# Mutating a nanobody against a bacterial DUF4286 protein

The target is a small bacterial protein containing a DUF4286 domain. The site combines a helical stretch with a neighbouring strand whose backbone is available for hydrogen bonding.

Target sequence: MILYNVTVSIDASIEENWLNWMRQKHINDVLNTGCFKEARLSRVNGEEEGGVTYAITYFAPTVDLYEEYQKEHAIVLQQEHTELFGGKFAAFRTILNVIEEFKR

Starting nanobody (VHH): QWQLVESGGGLVQAGGSLRLSCTASGFTFSELNMGWYRQTAGNEREWVALINPFDKTLYADSVKGRFTISRDNAKNTVYLQMNSLKPEDTAVYYCTADDNQIGQPEKLYWGQGTPVTVSS

Folding the sequences together gives this model.
């Protein structure tokens, strides 16, 4: 299991538009590539000046599916985001290999 | 300490061809998304083309079928082959590098631009 986590700091002025677009279109477009089996959208809590931060965590079953996403799909989906919100966001990407899950 | 240096711009007649080059230094070039934007007088910069580290390409509708982006990682160079040029393609063309590697903030870098004029 690979977690592809995208942390995005966005200008507060575009938050409602960005969230609507993410919920209604973009996250579904990413899932529809077939590379990820689920996604989680979270608000990052904390003090921010003029901005708000969200994390989108995409769950890839295998490293091969994550790599297919980066090779074939990421450029299109990221360009769509940049066309709409360029200049008003900053992104930070991490890759997590799930070592162990703990349940109560 | 990084550089993006465009070359190959100039004056060309409508229907002609031109090849732009952009040499990058101070980057891990093979891991960058490379691209081209253009700006006409009095307008915002518009996206033209992108190429990722795996040679996947994407084009704006206005240039699709006429322009080809390519890269040579051995030379740290991205190219824009522009065919069937129209007066509407007259602009300053900017090379871009998008460094969106894992574990660091994404950053978009811009060259100084190379002017292209297409005469009728």
């Amino acid at each position: 299991m690979i977690l592809y986590n995208v942390t995005v700091s966005i200008d507060a002025s575009i938050e409602e538009n960005w969230l609507n677009w993410m919920r209604q279109k973009h996250i579904n477009d990413v899932l529809n590539t077939g590379c990820f089996k689920e996604a989680r959208l979270s608000r990052v809590n904390g003090e921010e000046e003029g901005g708000v931060t969200y994390a989108i965590t995409y769950f890839a079953p295998t490293v091969d599916l994550y790599e297919e996403y980066q090779k074939e799909h990421a450029i299109v989906l990221q360009q769509e985001h940049t066309e709409l919100f360029g200049g008003k966001f900053a992104a930070f990407r991490t890759i997590l290999n799930v070592i162990e899950e703990f349940k109560r | 300490q990084w550089q993006l240096v465009e070359s190959g711009g100039g004056l060309v007649q409508a229907g002609g061809s031109l090849r732009l080059s952009c040499t990058a230094s101070g980057f891990t070039f093979s891991e960058l998304n490379m691209g081209w934007y253009r700006q006409t007088a009095g307008n915002e910069r518009e996206w033209v083309a992108l190429i990722n580290p795996f040679d996947k390409t994407l084009y704006a509708d206005s240039v699709k079928g006429r322009f080809t982006i390519s890269r040579d990682n051995a030379k740290n160079t991205v190219y824009l082959q522009m065919n069937s040029l129209k007066p509407e393609d007259t602009a300053v063309y900017y090379c871009t590098a998008d460094d969106n590697q894992i574990g660091q903030p994404e950053k978009l870098y811009w060259g100084q631009g190379t002017p292209v004029t297409v005469s009728s």

Numbering is sequential along each chain and follows no antibody scheme. All structures are models, and every gain, loss or tie in binding is computed rather than measured.

At the start, the binder's CDR2 and framework Trp47 cover the helical stretch from target Lys71 to Gln79. CDR3 reaches target Gln78 and runs along the strand, pairing with the backbone of target Ala91 and Arg93. Each step mutates the parent sequence, meaning the best design so far.

## Step 1: L58D and I102V

With L58D in CDR2 and I102V in CDR3, the design ranks worse than the start. Leu58 lies against target Val76 and Gln79, whereas Asp58 keeps only Val76, putting a charge beside a hydrophobic side chain. The shorter Val102 retains target Thr94 and Ile95 but loses Arg93. Either loss could matter, and neither mutation is kept.

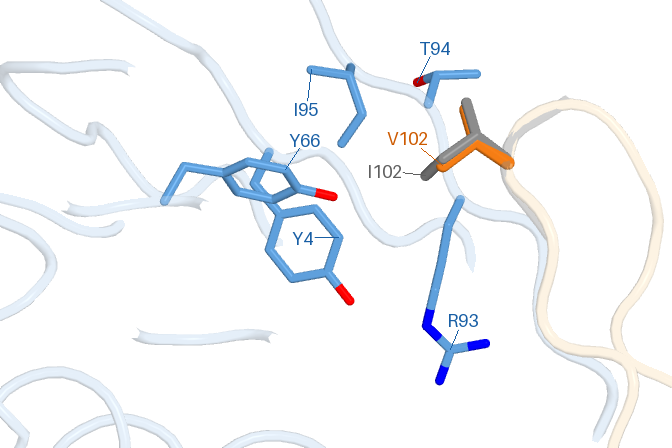
I102V near target Arg93, Thr94 and Ile95, with the old side chain gray, the new one orange and target residues blue. These views use one predicted model apiece and draw its polar contacts as dashes; some don't hold up in repeat predictions, and the text doesn't count them.

## Step 2: N52D and F54W

The CDR2 pair N52D and F54W leaves computed binding about level. Asn52 hydrogen-bonds to the backbone of target Lys71; Asp52 instead rests on target Ile75. Trp54 extends the ring's contact from target Lys71 to Gln70 as well. Binder Lys56 and Leu58 also pick up Ile75, but Lys56 loses its salt bridge to target Glu72. Gains and losses may cancel, and the parent sequence stays.

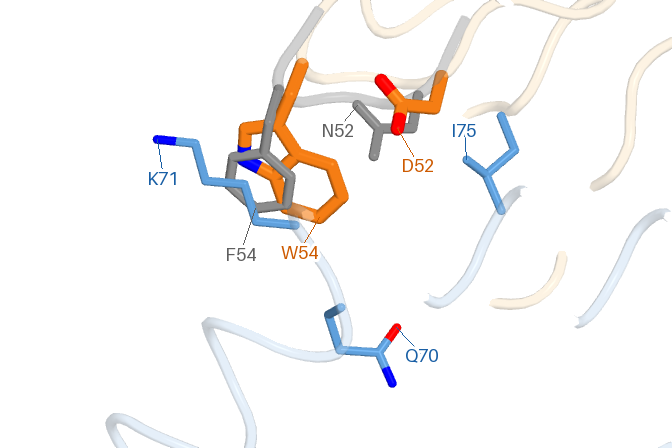
N52D and F54W beside target Gln70, Lys71 and Ile75.

## Step 3: L58I

L58I, in CDR2, outperforms the parent sequence in silico and is carried forward. Isoleucine keeps leucine's contacts with target Val76 and Gln79 and adds Ile75. The two side chains are equal in size and both hydrophobic, so branching closer to the backbone probably just fits this helical surface better.

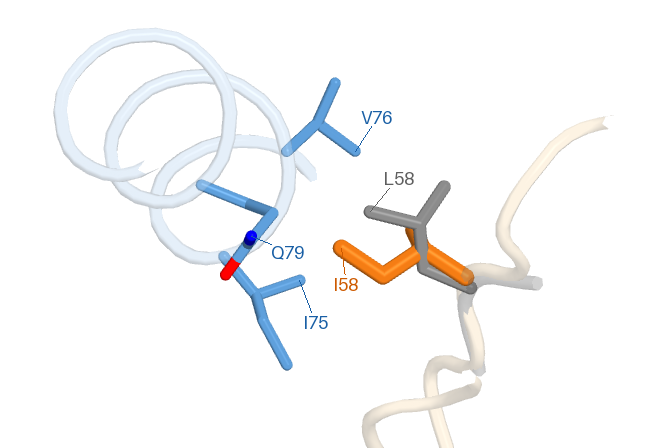
L58I with target Ile75, Val76 and Gln79.

## Step 4: L50G and F54L

Combining L50G and F54L in CDR2 sends computed binding sharply down. In the parent sequence, Leu50 covers target Ile75 and Gln79, and Phe54 leans on target Lys71. The variant cannot be placed reliably, so its contacts are unknown. Glycine would remove hydrophobic cover and loosen the backbone, but the lost ring at 54 may also contribute. Both are dropped.

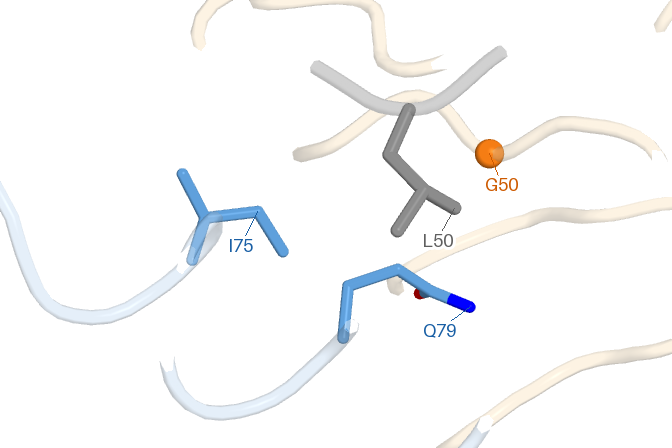
L50G next to target Ile75 and Gln79.

## Step 5: F54Y and I102P

F54Y in CDR2 and I102P in CDR3 together rank better, and both join the parent sequence. Tyr54 lies on target Lys71 as phenylalanine does. Pro102 keeps target Ile95 while giving up isoleucine's contacts with Arg93 and Thr94, so added packing cannot explain the gain. Proline may instead hold the loop in a shape suited to the strand, though this step alone cannot separate the mutations.

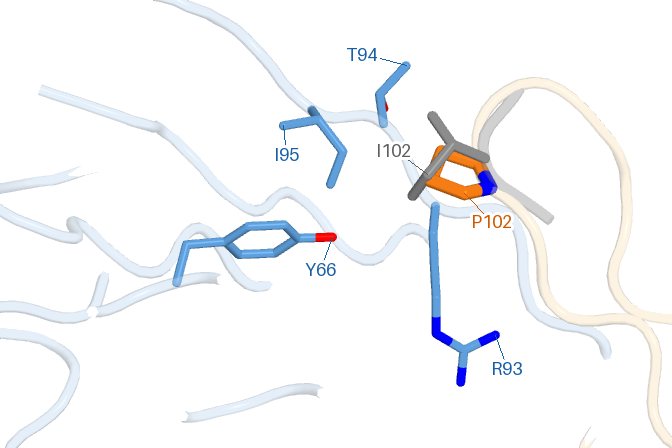
I102P among target Tyr66, Arg93, Thr94 and Ile95.

## Step 6: I51L

I51L, in CDR2, underperforms in silico and is set aside. Both residues only graze target Ile75, so the contacts offer no explanation. The cost may lie in how the nanobody supports its own loop.

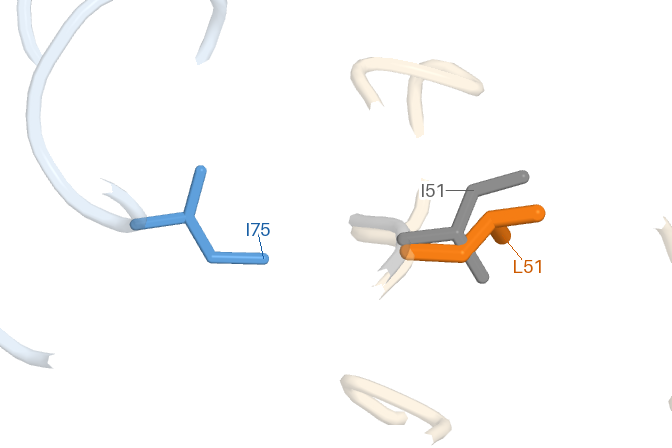
I51L and target Ile75.

## Step 7: N52Y

The CDR2 mutation N52Y ranks far worse. In the parent sequence, Asn52 now touches target Ile75 as well as bonding to the Lys71 backbone. With tyrosine, no dependable binding geometry emerges. A large ring probably cannot fit where the small amide approaches the target's main chain, and Asn52 stays.

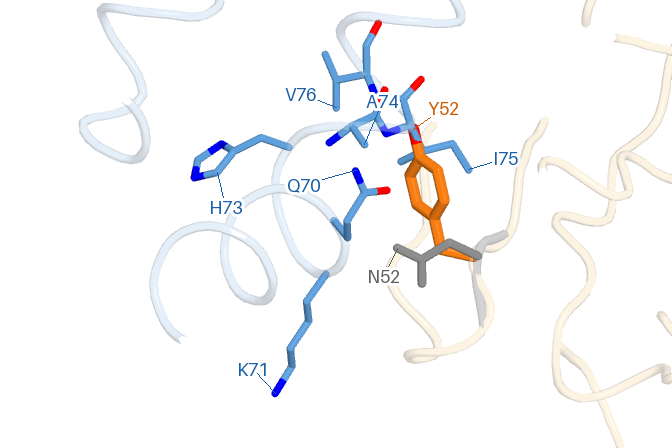
N52Y laid onto the earlier design's pose, near target Gln70, Lys71, Ala74 and Ile75.

## Step 8: N33I and N52F

When N33I in CDR1 accompanies N52F in CDR2, computed binding drops steeply, and the pair is discarded. Asn33 only brushes target Ile75 and Gln78 beforehand, and the new complex is too uncertain to read. Phenylalanine's side chain cannot replace the Asn52 hydrogen bond, which fits the tyrosine result, but Ile33 may carry its own cost.

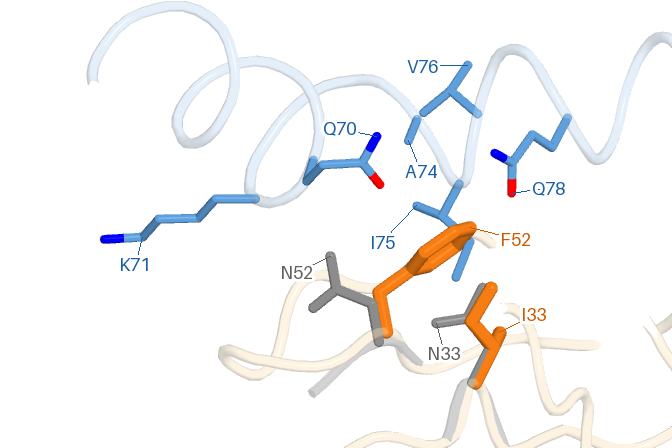
N52F and N33I overlaid on the earlier design's pose, with target Lys71, Ile75 and Gln78.

## Step 9: G103E and Q104Y

G103E and Q104Y, neighbours in CDR3, underperform by a wide margin in silico. Glu103 preserves glycine's backbone hydrogen bond to target Arg93 and adds contact with Thr94. Gln104 skims target Ala91, Phe92 and Arg93, while Tyr104 skims only Phe92. These small differences do not explain so large a fall; perhaps the loop needs a conformation that comes easily to glycine. Neither is retained.

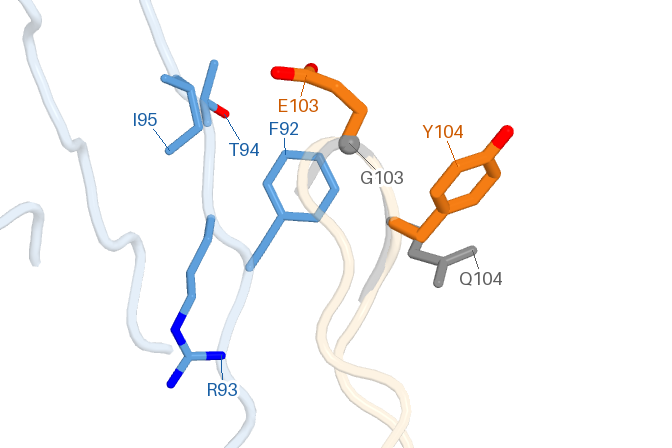
G103E and Q104Y along target Phe92, Arg93, Thr94 and Ile95.

## Step 10: Y54F

The CDR2 reversion Y54F ranks about the same, so Tyr54 remains. Either ring sits against target Lys71, and the hydroxyl appears dispensable. This points to Pro102 as the likely source of the gain in step 5.

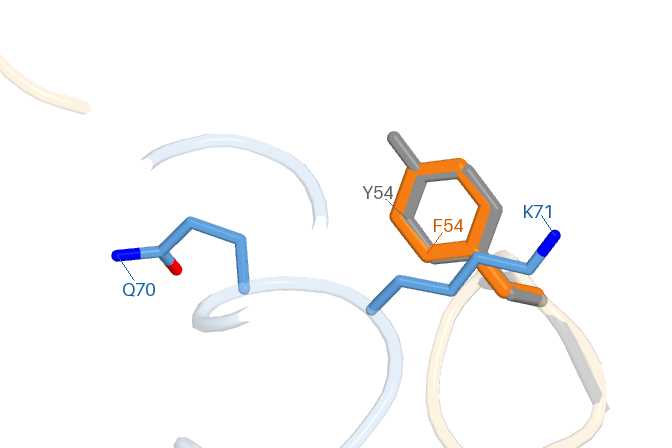
Y54F beside target Gln70 and Lys71.

## Step 11: Y54F and G103P

Pairing Y54F with G103P in CDR3 ranks far worse, and the parent sequence stands. Phe54 still meets target Lys71 and is neutral alone, which implicates Pro103. Proline has no backbone NH to donate, and it trades the hydrogen bond with target Arg93 for contact with Phe92. Binder Glu106 also loses its backbone bond to target Ala91, suggesting that the strand pairing is disrupted. Binder Pro102 gains target Arg93, while binder Asn52 leaves target Ile75.

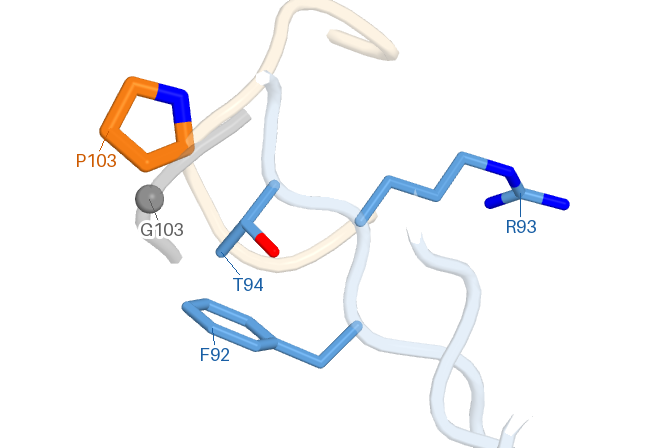
G103P with target Phe92, Arg93 and Thr94.

## Step 12: P102F and G103E

Computed binding goes far down with P102F and G103E in CDR3, and neither is adopted. The binder shifts: position 102 moves from target Ile95 to Phe92, and binder Gln101 touches Phe92 and takes over the backbone bond to target Arg93. Glu103 now hydrogen-bonds to target Thr82 and the Ala91 backbone, touches Phe89 and forms a salt bridge with Arg93. Binder Trp47 reaches target Glu83.

In exchange, binder Asn52 and Pro105 lose target Ile75 and Phe92 respectively, and binder Glu106 loses its backbone bond to Ala91. The loop appears to have slipped along the strand, at a cost the new contacts do not repay.

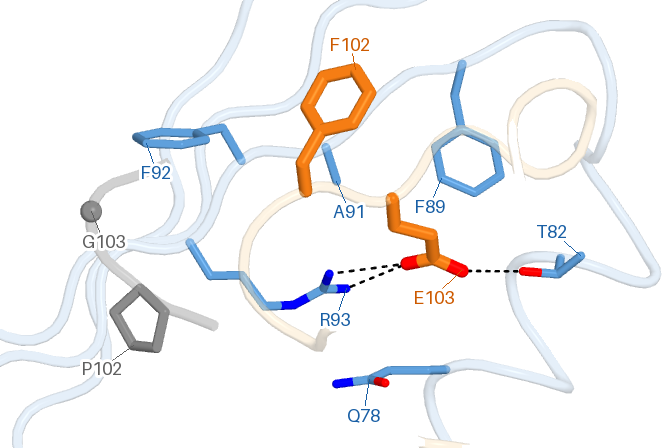
G103E and P102F near target Thr82, Phe89, Ala91, Phe92 and Arg93, with the old binder laid onto the new pose.

## Step 13: N52L

N52L, in CDR2, heavily underperforms in silico and is dropped. The model gives no trustworthy placement to compare with asparagine's hold on target Lys71 and Ile75. Leucine is only somewhat larger than asparagine but is nonpolar. Since aspartate is tolerated alongside F54W, this position seems to need both compactness and polarity.

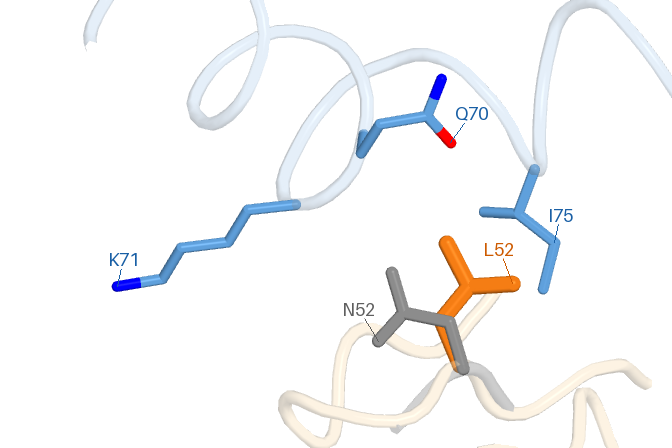
N52L superimposed on the earlier design's pose, with target Gln70, Lys71 and Ile75.

## Step 14: N100H

With N100H in CDR3, computed binding goes down. Histidine keeps the hydrogen bond to target Gln78 and also presses against that residue, while binder Trp47 gains target Glu83. The contacts do not account for the decline, and Asn100 is retained.

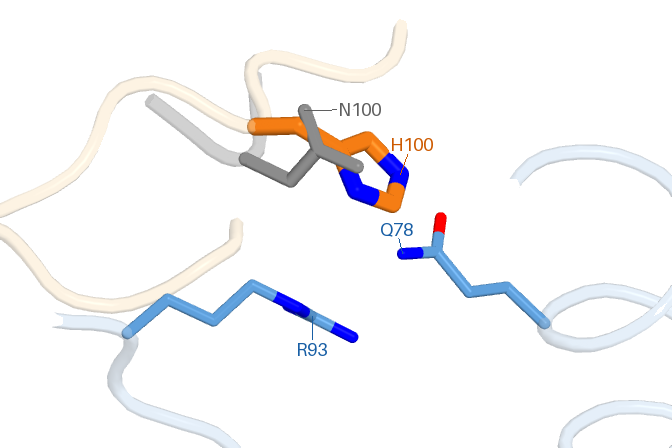
N100H near target Gln78 and Arg93.

## Step 15: D55G

D55G, in CDR2, makes no appreciable difference to the ranking. Neither residue contacts the target consistently, which probably explains why the charge can go unmissed. The parent sequence keeps Asp55.

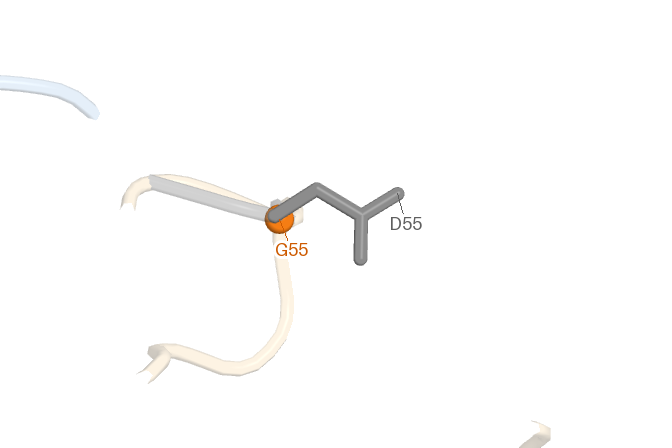
D55G, with no target residue close enough to draw.

## Step 16: N33H and Y54H

A variant with N33H in CDR1 and Y54H in CDR2 ranks far worse and is not kept. His33 lacks even asparagine's light contact with target Ile75 and Gln78, and binder Asn52 loses Ile75 too. His54 remains on target Lys71, though with a smaller, more polar ring. Poorer packing around Ile75 is a plausible cause, but either mutation could be responsible.

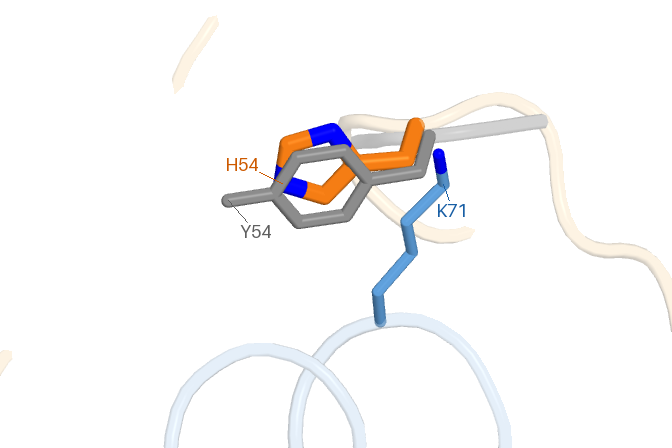
Y54H against target Lys71.

## Step 17: I51L and E106Y

I51L in CDR2 plus E106Y in CDR3 lowers computed binding greatly, leaving the parent sequence unchanged. Position 51 still only grazes target Ile75. Tyr106 keeps the backbone bond and packing with target Ala91 and adds Phe89, but forfeits the salt bridge to target Arg93, which binder Asn100 now touches and hydrogen-bonds to. I51L alone costs less, so losing the charge pair probably deepens the fall.

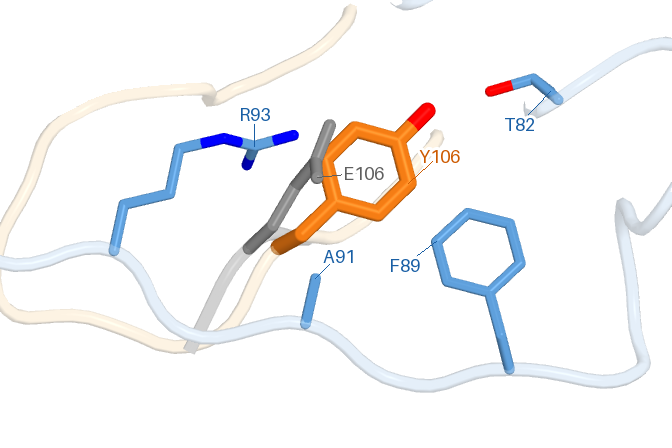
E106Y among target Thr82, Phe89, Ala91 and Arg93.

## Step 18: N33D and Q104R

N33D in CDR1 and Q104R in CDR3 outperform the parent sequence in silico, and both are kept. Asp33 settles against target Ile75, which asparagine only brushes. Arg104 has just a glancing contact with target Phe92, where glutamine also skims Ala91 and Arg93. Closer packing or altered electrostatics may help, but neither new charge forms a salt bridge with the target, and the credit cannot be divided.

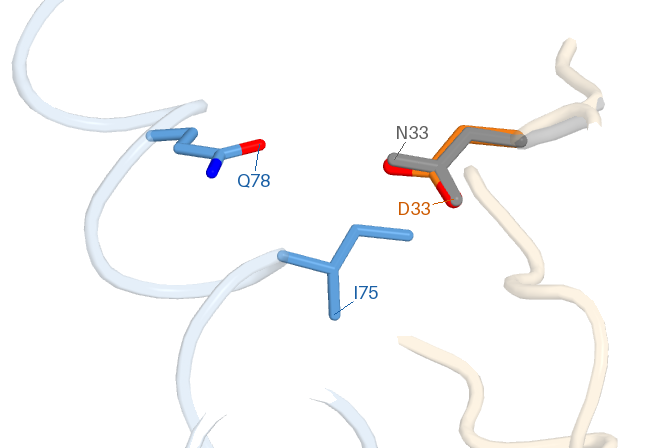
N33D with target Ile75 and Gln78.

## The design with N33D, F54Y, L58I, I102P and Q104R

The design from step 18 is the best overall. It ranks far better than the start, and its interface is predicted with confidence.

Final sequence: QWQLVESGGGLVQAGGSLRLSCTASGFTFSELDMGWYRQTAGNEREWVALINPYDKTIYADSVKGRFTISRDNAKNTVYLQMNSLKPEDTAVYYCTADDNQPGRPEKLYWGQGTPVTVSS

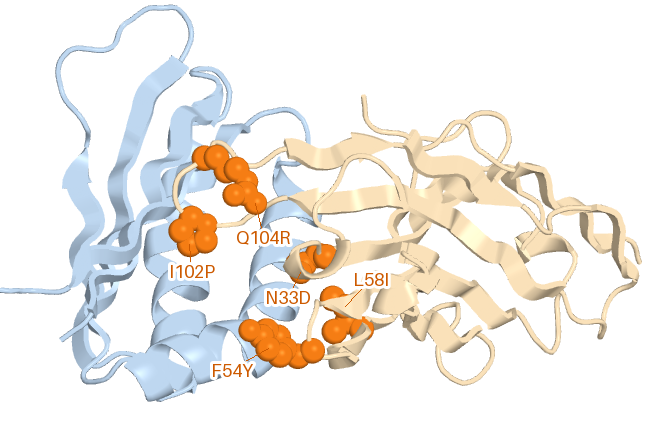
The whole final complex, with the target pale blue, the binder pale orange and side chains that differ from the start as orange spheres.

## What this target wants from a binder

On the helical stretch, the predictions favor hydrophobic cover over target Ile75, Val76 and Gln79, supplied by binder Trp47, Leu50 and Ile58. They favor a small polar residue at binder position 52, where asparagine bonds to the target Lys71 backbone, and tyrosine or phenylalanine at 54. Binder Asp33 and Arg104 are supported only as a pair.

Along the strand, they favor preserving the backbone bonds from binder Gly103 and Glu106 to target Arg93 and Ala91, together with the Glu106 salt bridge. Binder Pro102 and Pro105 rest on target Ile95 and Phe92, and binder Asn100 bonds to target Gln78.

In the binder, the predictions argue against bulky or nonpolar residues at 52, leucine at 51, histidine at 100 and proline at 103. On the weaker evidence of paired mutations, they also discourage glutamate at 103, aspartate at 58, and removing the Leu50 side chain or the Glu106 charge. Extra contacts are not predicted to pay when they disturb the pairing of CDR3 with the strand.